# A nanobody against a nuclease-associated modular DNA-binding domain protein

The target is the nuclease-associated modular DNA-binding 1 domain-containing protein from Lachnospiraceae.

Target sequence: MGKTRKLNQLDYETGKVIRTFSSLSEACDEFGISLYNIWHAIEKKNGIMPIKKLRFEYAEERVNNTKRKVKQLDYETGELIETYNNMEDAASDNFISVKALRKALSKRDGYMPVAKLRFEFI

Starting nanobody, numbered sequentially along the chain: QVQLVESGGGSVQPGESLRLSCQASGRDVSDLLMAWYRQAPGKQRELVARITGRNRAHYGDSAWGRFTISRDNTRNTVYLQMTSLNVEDTAVYYCNGRERLDDEEGPPDEYWGRGTQVTVSS

Backbone model:
Amino acid sequence: MGKTRKLNQLDYETGKVIRTFSSLSEACDEFGISLYNIWHAIEKKNGIMPIKKLRFEYAEERVNNTKRKVKQLDYETGELIETYNNMEDAASDNFISVKALRKALSKRDGYMPVAKLRFEFI
Amino acid sequence: QVQLVESGGGSVQPGESLRLSCQASGRDVSDLLMAWYRQAPGKQRELVARITGRNRAHYGDSAWGRFTISRDNTRNTVYLQMTSLNVEDTAVYYCNGRERLDDEEGPPDEYWGRGTQVTVSS
Repeated sequence: MGKTRKLNQLDYETGKVIRTFSSLSEACDEFGISLYNIWHAIEKKNGIMPIKKLRFEYAEERVNNTKRKVKQLDYETGELIETYNNMEDAASDNFISVKALRKALSKRDGYMPVAKLRFEFI
Repeated sequence: QVQLVESGGGSVQPGESLRLSCQASGRDVSDLLMAWYRQAPGKQRELVARITGRNRAHYGDSAWGRFTISRDNTRNTVYLQMTSLNVEDTAVYYCNGRERLDDEEGPPDEYWGRGTQVTVSS
């Protein structure tokens, strides 16, 4: 299971996908890092390895999050405002980045206090 | 040098209609989250209507069912059609445009018009 999970290498600064590895082992061989260190970075450090300036994520995680339907709720009341077929549509319609929306959904229970927006996966 | 210029305000009697216009320069209205706000004497500024990137309209409680927001990209203008006006709608109406938000690190860039007065009296 873990051996066959595809791994995206992201640009350290921007988070854009640079390339995709077929496994953690392939990335480890390429960069001379241990399986434990890359696994620890992904699981505990948001994929970030600052000393080597490397950044990773599981490839299926990006696909799964991007394809999931999203509902927008009123920030204060939680009443349903709108539904979207995916995160890209929700982000585009509300003039926010997909990165900001993903962070809100994964780390802030869907709240964006600066934008006063609230979302949930369906 | 983004400017938003409201027009179409004036004095009307209860039950009458009024159409406000907001013409933008320096930015395309299709690239901003456009909205109308209002502020009555002694009250806080409140959202009247917002138009999203896909021309979906979101209305504040006071405007629901009576007001319509729309956007004309060829004229670079956003409109607020107000019907069934009553005395409580007396306020200065402001056009607002918000830039795309890439993260929640700080307040989004916003642009405000100078406002246009709407007065409803019998």

Every effect on binding described here, like every structure, comes from computation rather than experiment.

## CDR1 beside target Y12 and F95

The first mutant carries S30M and L32F in the nanobody's CDR1, and the pair is predicted to be helpful. S30 only grazes target F95, whereas the longer, nonpolar M30 rests against target Y12. Position 32 stays at the fringe of target F95 as either leucine or phenylalanine. Methionine fits well against aromatic rings, so its new contact is a plausible source of the gain, although neither mutation is tested alone. This mutant becomes the current lead.

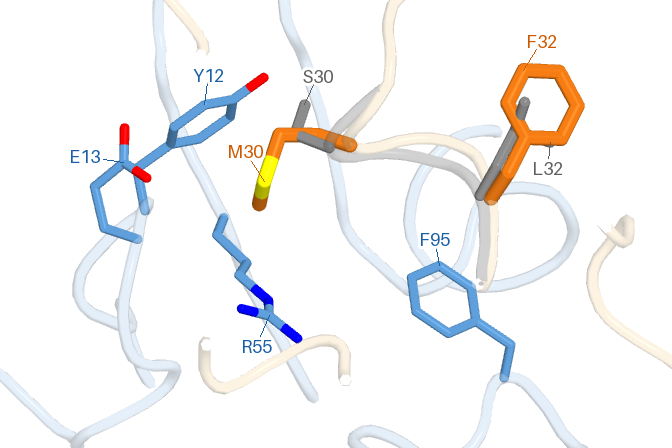
S30M and L32F near target Y12, E13, R55 and F95, with the old binder laid onto the new pose, old side chains in gray, new ones in orange and target residues in blue. Dashes in these pictures mark polar contacts in a single prediction; the text goes by what most predictions agree on, which may be fewer bonds.

## CDR2 at the target helix and CDR3 at the adjoining loop

Adding R54F in CDR2 and R98Y in CDR3 is predicted to stabilize the complex. F54 gives up the arginine's salt bridge to target D89, but still lies against target D89 and D93, now reaches T14 and S92 too, and keeps the backbone hydrogen bond to D93. Y98 exchanges hydrogen bonds to the backbone of target N94 and F95 for nonpolar contact with target I96, V114 and A115.

The nanobody also shifts. Its L33 meets target L117, its Y37 meets target K116, and its R50 bonds to the backbone of target A115, while its R100 and L101 lose some contacts around target F95. Broader aromatic packing may outweigh the lost polar contacts. Both mutations enter the current lead.

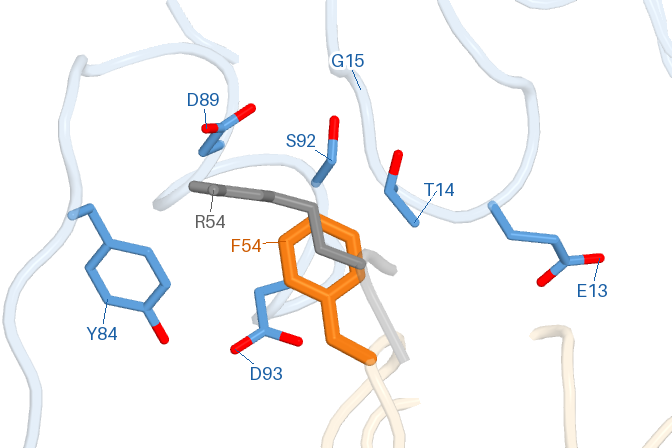
R54F beside target T14, D89, S92 and D93.

D31E in CDR1 with L101P in CDR3 is predicted to be very harmful. In the current lead, D31 brushes target F95, and L101 has only light contact with target N46, F95, I96 and S97. The mutant cannot be placed reliably, so its contacts are unknown. Proline restricts the backbone and lacks an amide hydrogen, which could disturb the bonds that neighboring nanobody R100 makes to the target's main chain.

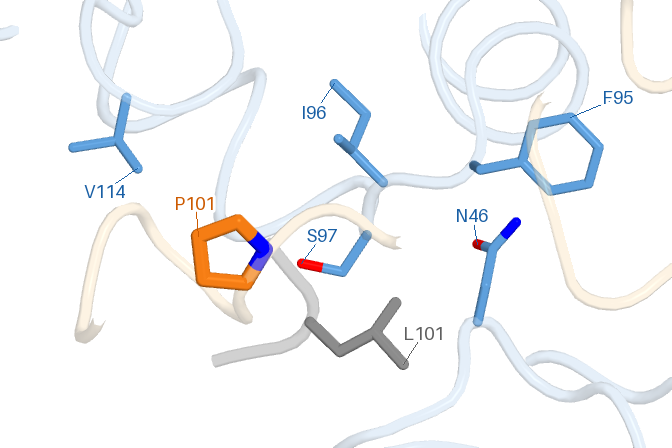
L101P near target N46, F95, I96 and S97.

The mutant with G53H in CDR2 and D102P in CDR3 comes out far behind in the prediction. Both original residues bond through their backbones, G53 to target D93 and D102 to target S97, and no dependable arrangement emerges once they are replaced. Histidine may crowd a close approach that glycine allows, and proline may distort the backbone facing target S97. Either could account for the loss.

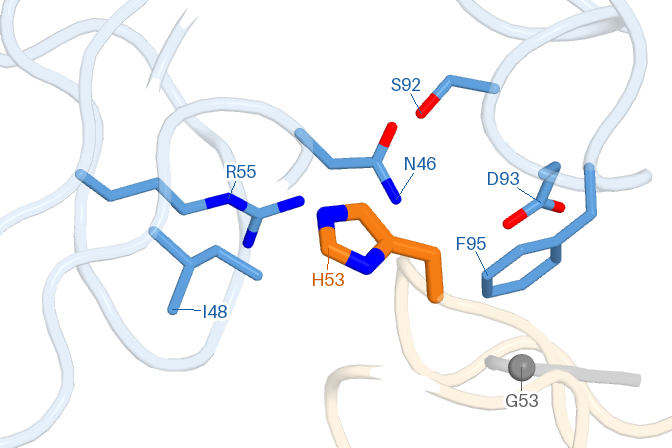
G53H among target R55, S92, D93 and F95.

## The surface around target A115 and L117

Together, L33P in CDR1 and Y98G in CDR3 are predicted to destabilize the complex severely. L33 sits against target N94, F95 and L117, while Y98 covers target I96, V114 and A115. The mutant's position is uncertain, but it has lost much of the nonpolar bulk that faces this patch. Proline and glycine may also unsettle the bases of the two loops.

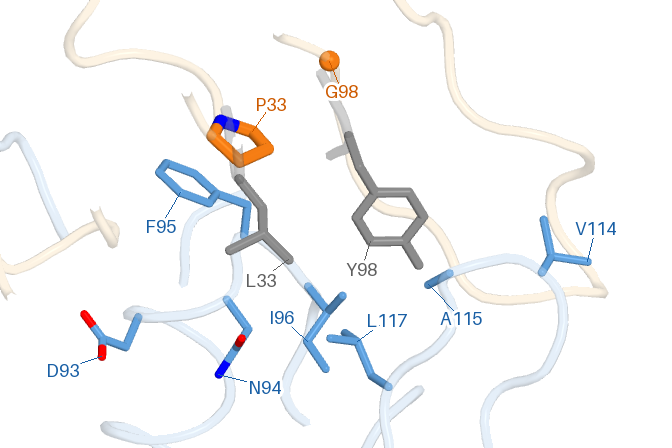
Y98G and L33P opposite target N94, F95, I96, V114, A115 and L117.

Pairing D31E with R50N in CDR2 leaves the mutant far behind in the prediction. D31 has only its glancing contact with target F95, but R50 donates hydrogen bonds to the backbone of target A115 and K116. Asparagine is probably too short to do so, although there is no trustworthy model of this complex to inspect. Both mutants containing D31E fare badly, so that conservative change cannot be assumed harmless.

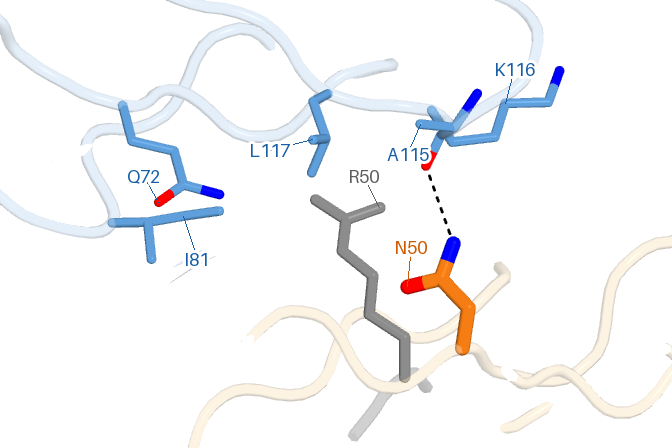
R50N near target A115, K116 and L117.

## The target segment from D89 to A100

F54M in CDR2 and R100E in CDR3 are jointly predicted to be highly harmful. The F54 ring spans target T14, D89, S92 and D93, while R100 pairs its backbone with target F95 and S97 and touches target A100. The mutant finds no well-defined placement. Flexible methionine may replace a flat ring poorly, and the charge reversal may change how CDR3 lies.

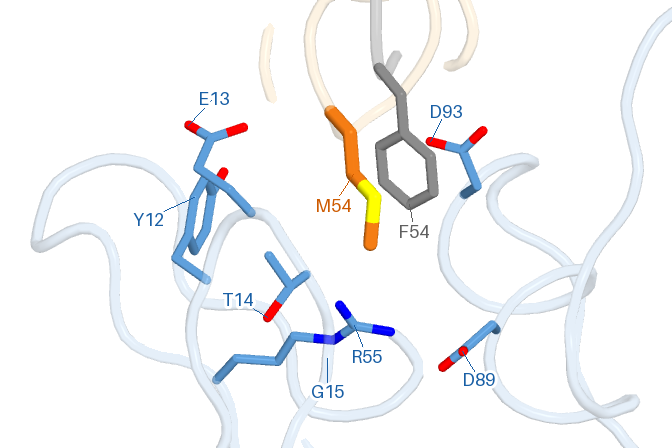
F54M beside target T14, R55, D89 and D93.

The next mutant combines the reversion Y98R with D102E, both in CDR3, and comes out ahead in the prediction. R98 leaves the tyrosine's nonpolar patch and again bonds to the backbone of target N94 and F95, whose carbonyl oxygens suit arginine's hydrogen-bond donors. E102 keeps the aspartate's backbone bond to target S97.

Nanobody R100 regains its packing against target F95 and S97, and L101 recovers its main-chain bond to target F95. The contacts that nanobody L33, Y37 and R50 acquired in the earlier shift disappear. A closer fit of CDR3 plausibly explains the gain, and hints that the earlier improvement owed more to R54F than to R98Y, though D102E prevents a clean comparison. The current lead now carries M30, F32, F54 and E102, with R98 restored.

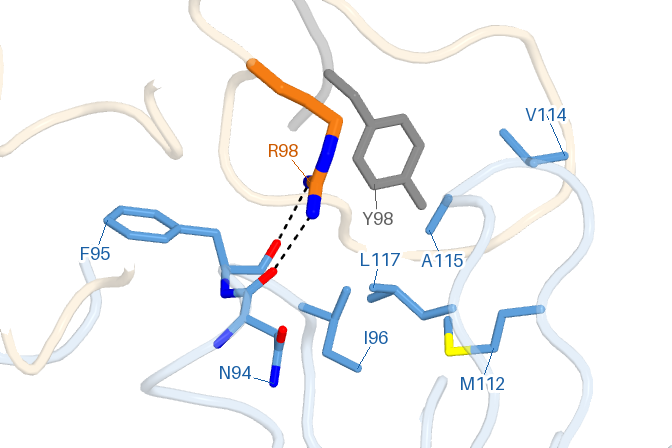
Y98R among target N94, F95, I96, V114 and A115.

L33I in CDR1 with F54S in CDR2 is predicted to destabilize the complex greatly. In the current lead, L33 leans on target F95, and F54 lies across target D89, S92 and D93. No reliable contacts can be assigned to the mutant. Serine probably leaves much of that helical surface uncovered, and isoleucine, which branches nearer the backbone, may fit differently from leucine.

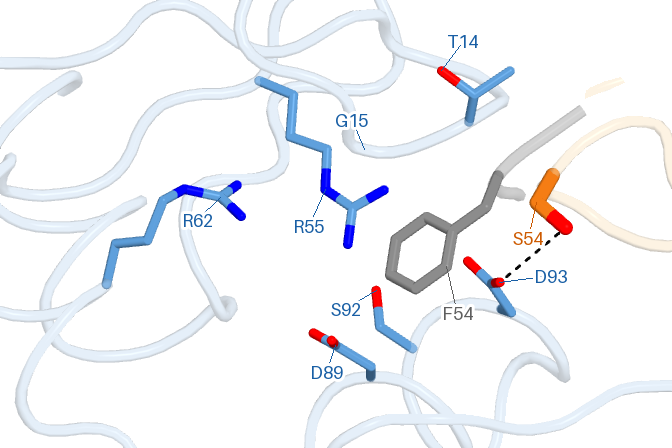
F54S facing target D89, S92 and D93.

T52F in CDR2 and L101I in CDR3 are together predicted to be harmless, with no clear benefit. F52 loses the threonine's hydrogen bond to target D93 but rests against both target D93 and N94. I101 preserves the main-chain bonds to target F95 and S97 and the contact with target I96 and A115, losing only V114.

Nearby, nanobody R56 trades its salt bridge to target E82 for hydrogen bonds to target Q72, Y84 and N94. Nanobody H58 leaves target I81, and framework D61 moves away from the like charge of target E79. Gains and losses appear to cancel, and the current lead is retained.

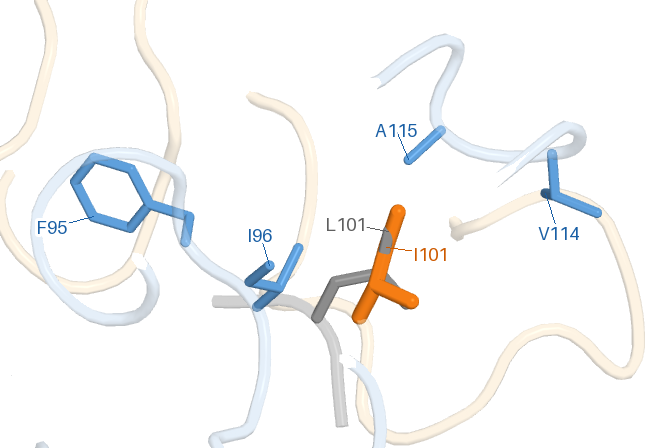
L101I beside target F95, I96, V114 and A115.

With F54T in CDR2 and E102Y in CDR3, the nanobody falls far behind in the prediction. Its placement is too uncertain to show whether the backbone bonds from these positions to target D93 and S97 survive. Threonine, like serine, probably covers less of the target helix than phenylalanine does. Replacing a charged side chain with a bulky ring at 102 may add to the cost.

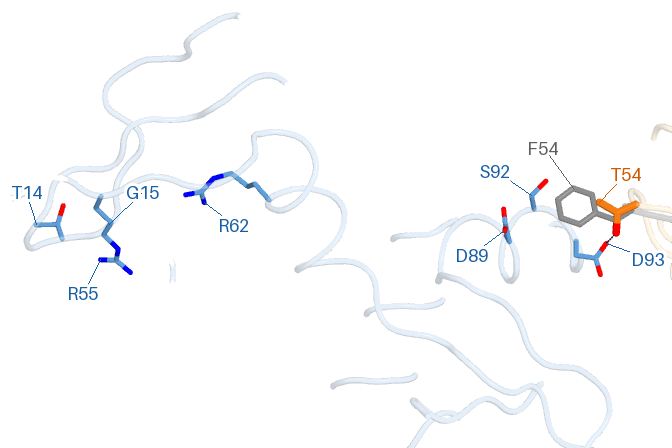
F54T near target T14, D89, S92 and D93.

## Target E82 and the loop from F95 to S97

R56Y in CDR2 combined with L101A in CDR3 is predicted to be strongly harmful. Tyrosine cannot reproduce the salt bridge from R56 to target E82, and alanine lacks the reach of L101 toward target I96, V114 and A115. The mutant has no convincing bound arrangement. Since the T52F/L101I mutant tolerates losing that salt bridge, the smaller side chain at 101 is a reasonable suspect, although R56 finds other partners in that case.

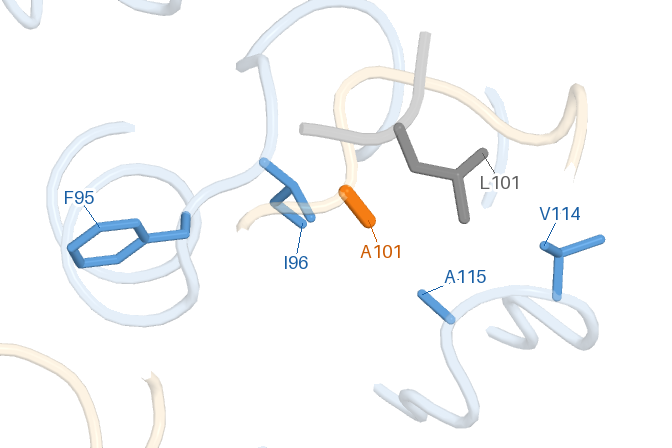
L101A opposite target F95, I96, V114 and A115.

R56E in CDR2 plus R100W in CDR3 is predicted to destabilize the complex sharply. The first mutation puts a negative charge where arginine pairs with target E82. The second puts a rigid double ring where a flexible arginine lies along target F95, I96 and S97. Repulsion and poor fit are both plausible, but the new contacts cannot be modelled with confidence.

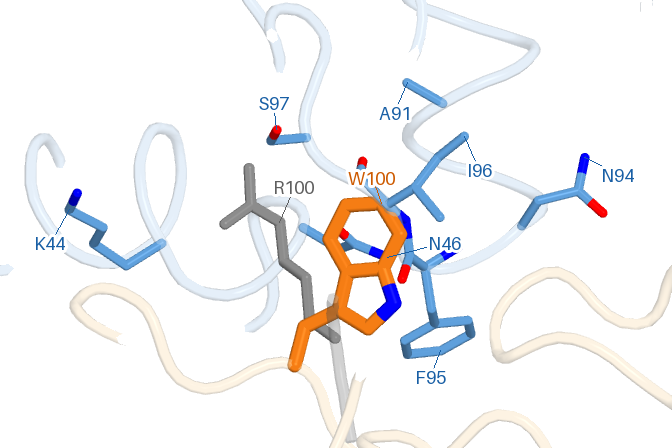
R100W near target F95, I96 and S97, with the mutant laid onto the earlier design's pose.

The CDR3 double mutant R98D/R100D comes out far behind in the prediction. An aspartate side chain cannot donate the hydrogen bonds that R98 gives to the backbone of target N94 and F95. It also offers little of the length that R100 lays along the target loop. These losses, along with a large swing toward negative charge, may explain why no clear binding mode appears.

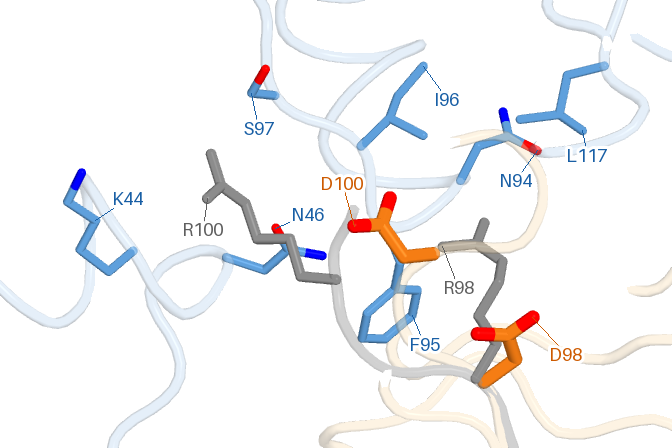
R100D and R98D near target N94, F95, I96 and S97, with the mutant laid onto the earlier design's pose.

## Target D93 and the edges of the interface

R50G and T52S, both in CDR2, are predicted to be harmful as a pair. Position 50 has no persistent target contact before or after, and S52 keeps the threonine's hydrogen bond and packing with target D93. Nanobody F54 and R56 gain contacts with target Y84, while H58 and P108 lose theirs with target I81 and V114, respectively. Nanobody D61 also moves away from target E79. This mixed picture does not clearly explain the decline.

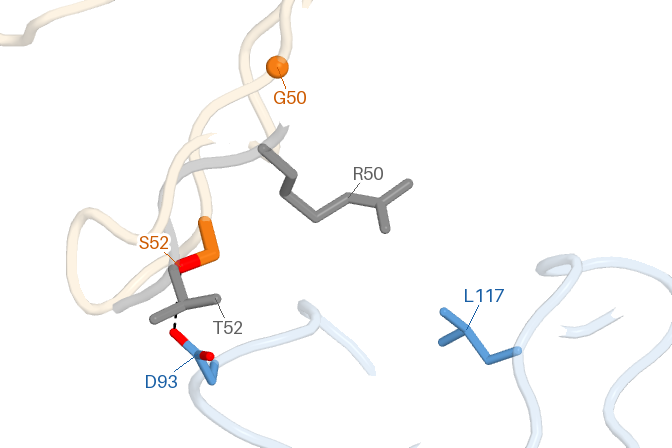
T52S and R50G with target D93 and L117.

R50A in CDR2 with the CDR3 reversion E102D is predicted to destabilize the complex substantially. Position 50 again lacks a lasting target partner, and D102 keeps the backbone bond to target S97. Elsewhere, nanobody E105 loses its salt bridge to target K103 and H58 parts from target I81, while M30 gains target P50 and D61 withdraws from target E79. The mutated residues' own contacts do not account for so large a loss, which may reflect altered loop positions.

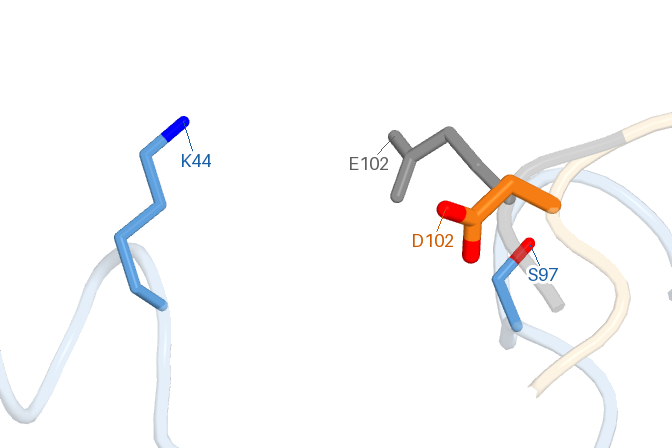
E102D near target K44 and S97.

Combining the CDR1 reversion F32L with F54L in CDR2 is predicted to be very harmful. Position 32 still only skims target F95. L54 keeps contact with target D89 and D93 but loses S92, and both it and nanobody G53 lose a backbone hydrogen bond to target D93. Nanobody H58 and D61 also move away from target I81 and E79. The ring at 54 may help seat CDR2 on the helix, although a structural role for F32 remains possible.

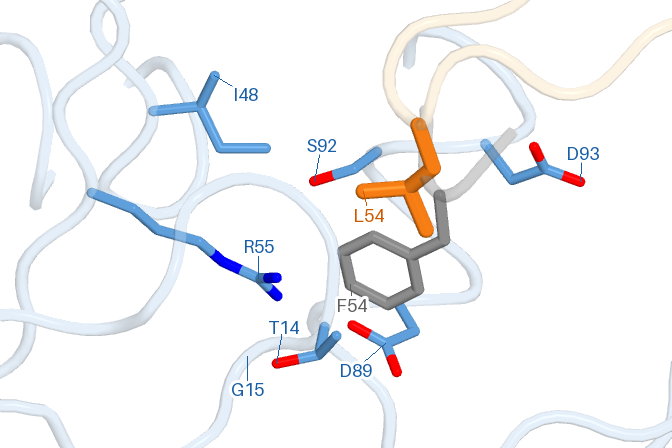
F54L beside target D89, S92 and D93.

## The interface as a whole

The best design is the lead established by Y98R/D102E, which differs from the start by S30M, L32F, R54F and D102E. It comes out far ahead of the starting nanobody in the prediction, and its interface is modelled with moderate confidence.

Final sequence: QVQLVESGGGSVQPGESLRLSCQASGRDVMDFLMAWYRQAPGKQRELVARITGFNRAHYGDSAWGRFTISRDNTRNTVYLQMTSLNVEDTAVYYCNGRERLEDEEGPPDEYWGRGTQVTVSS

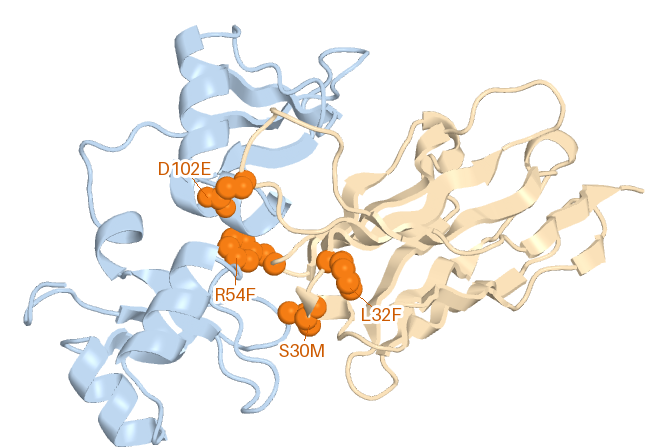
The final complex, with the target in pale blue, the nanobody in pale orange and the side chains that differ from the start as orange spheres.

The predictions favor a binder that holds the target helix around D93 with CDR2 and follows target N94 to S97 with CDR3, relying heavily on backbone hydrogen bonds. Because mutations come in pairs, preferences at single positions are inferences. In CDR2, the favored pattern is glycine at 53, an aromatic ring at 54, and arginine at 56 near target E82. Position 52 appears more tolerant. In CDR1, the best design sets nonpolar M30 and L33 against target Y12 and F95 and keeps F32.

In CDR3, the predictions favor arginine at 98 to bond to the target backbone, arginine at 100 to lie along the loop, and leucine or isoleucine at 101 against target I96 and A115. The best design also keeps E102 beside target S97, along with the unvaried E104 and E105 near target V114 and K103.

The predictions disfavor mutants with proline at nanobody positions 33, 101 or 102, acidic residues at 56, 98 or 100, a nonaromatic replacement for F54, or a small side chain at 101. They also favor keeping R50 and D31, even though these residues make little direct contact with the target.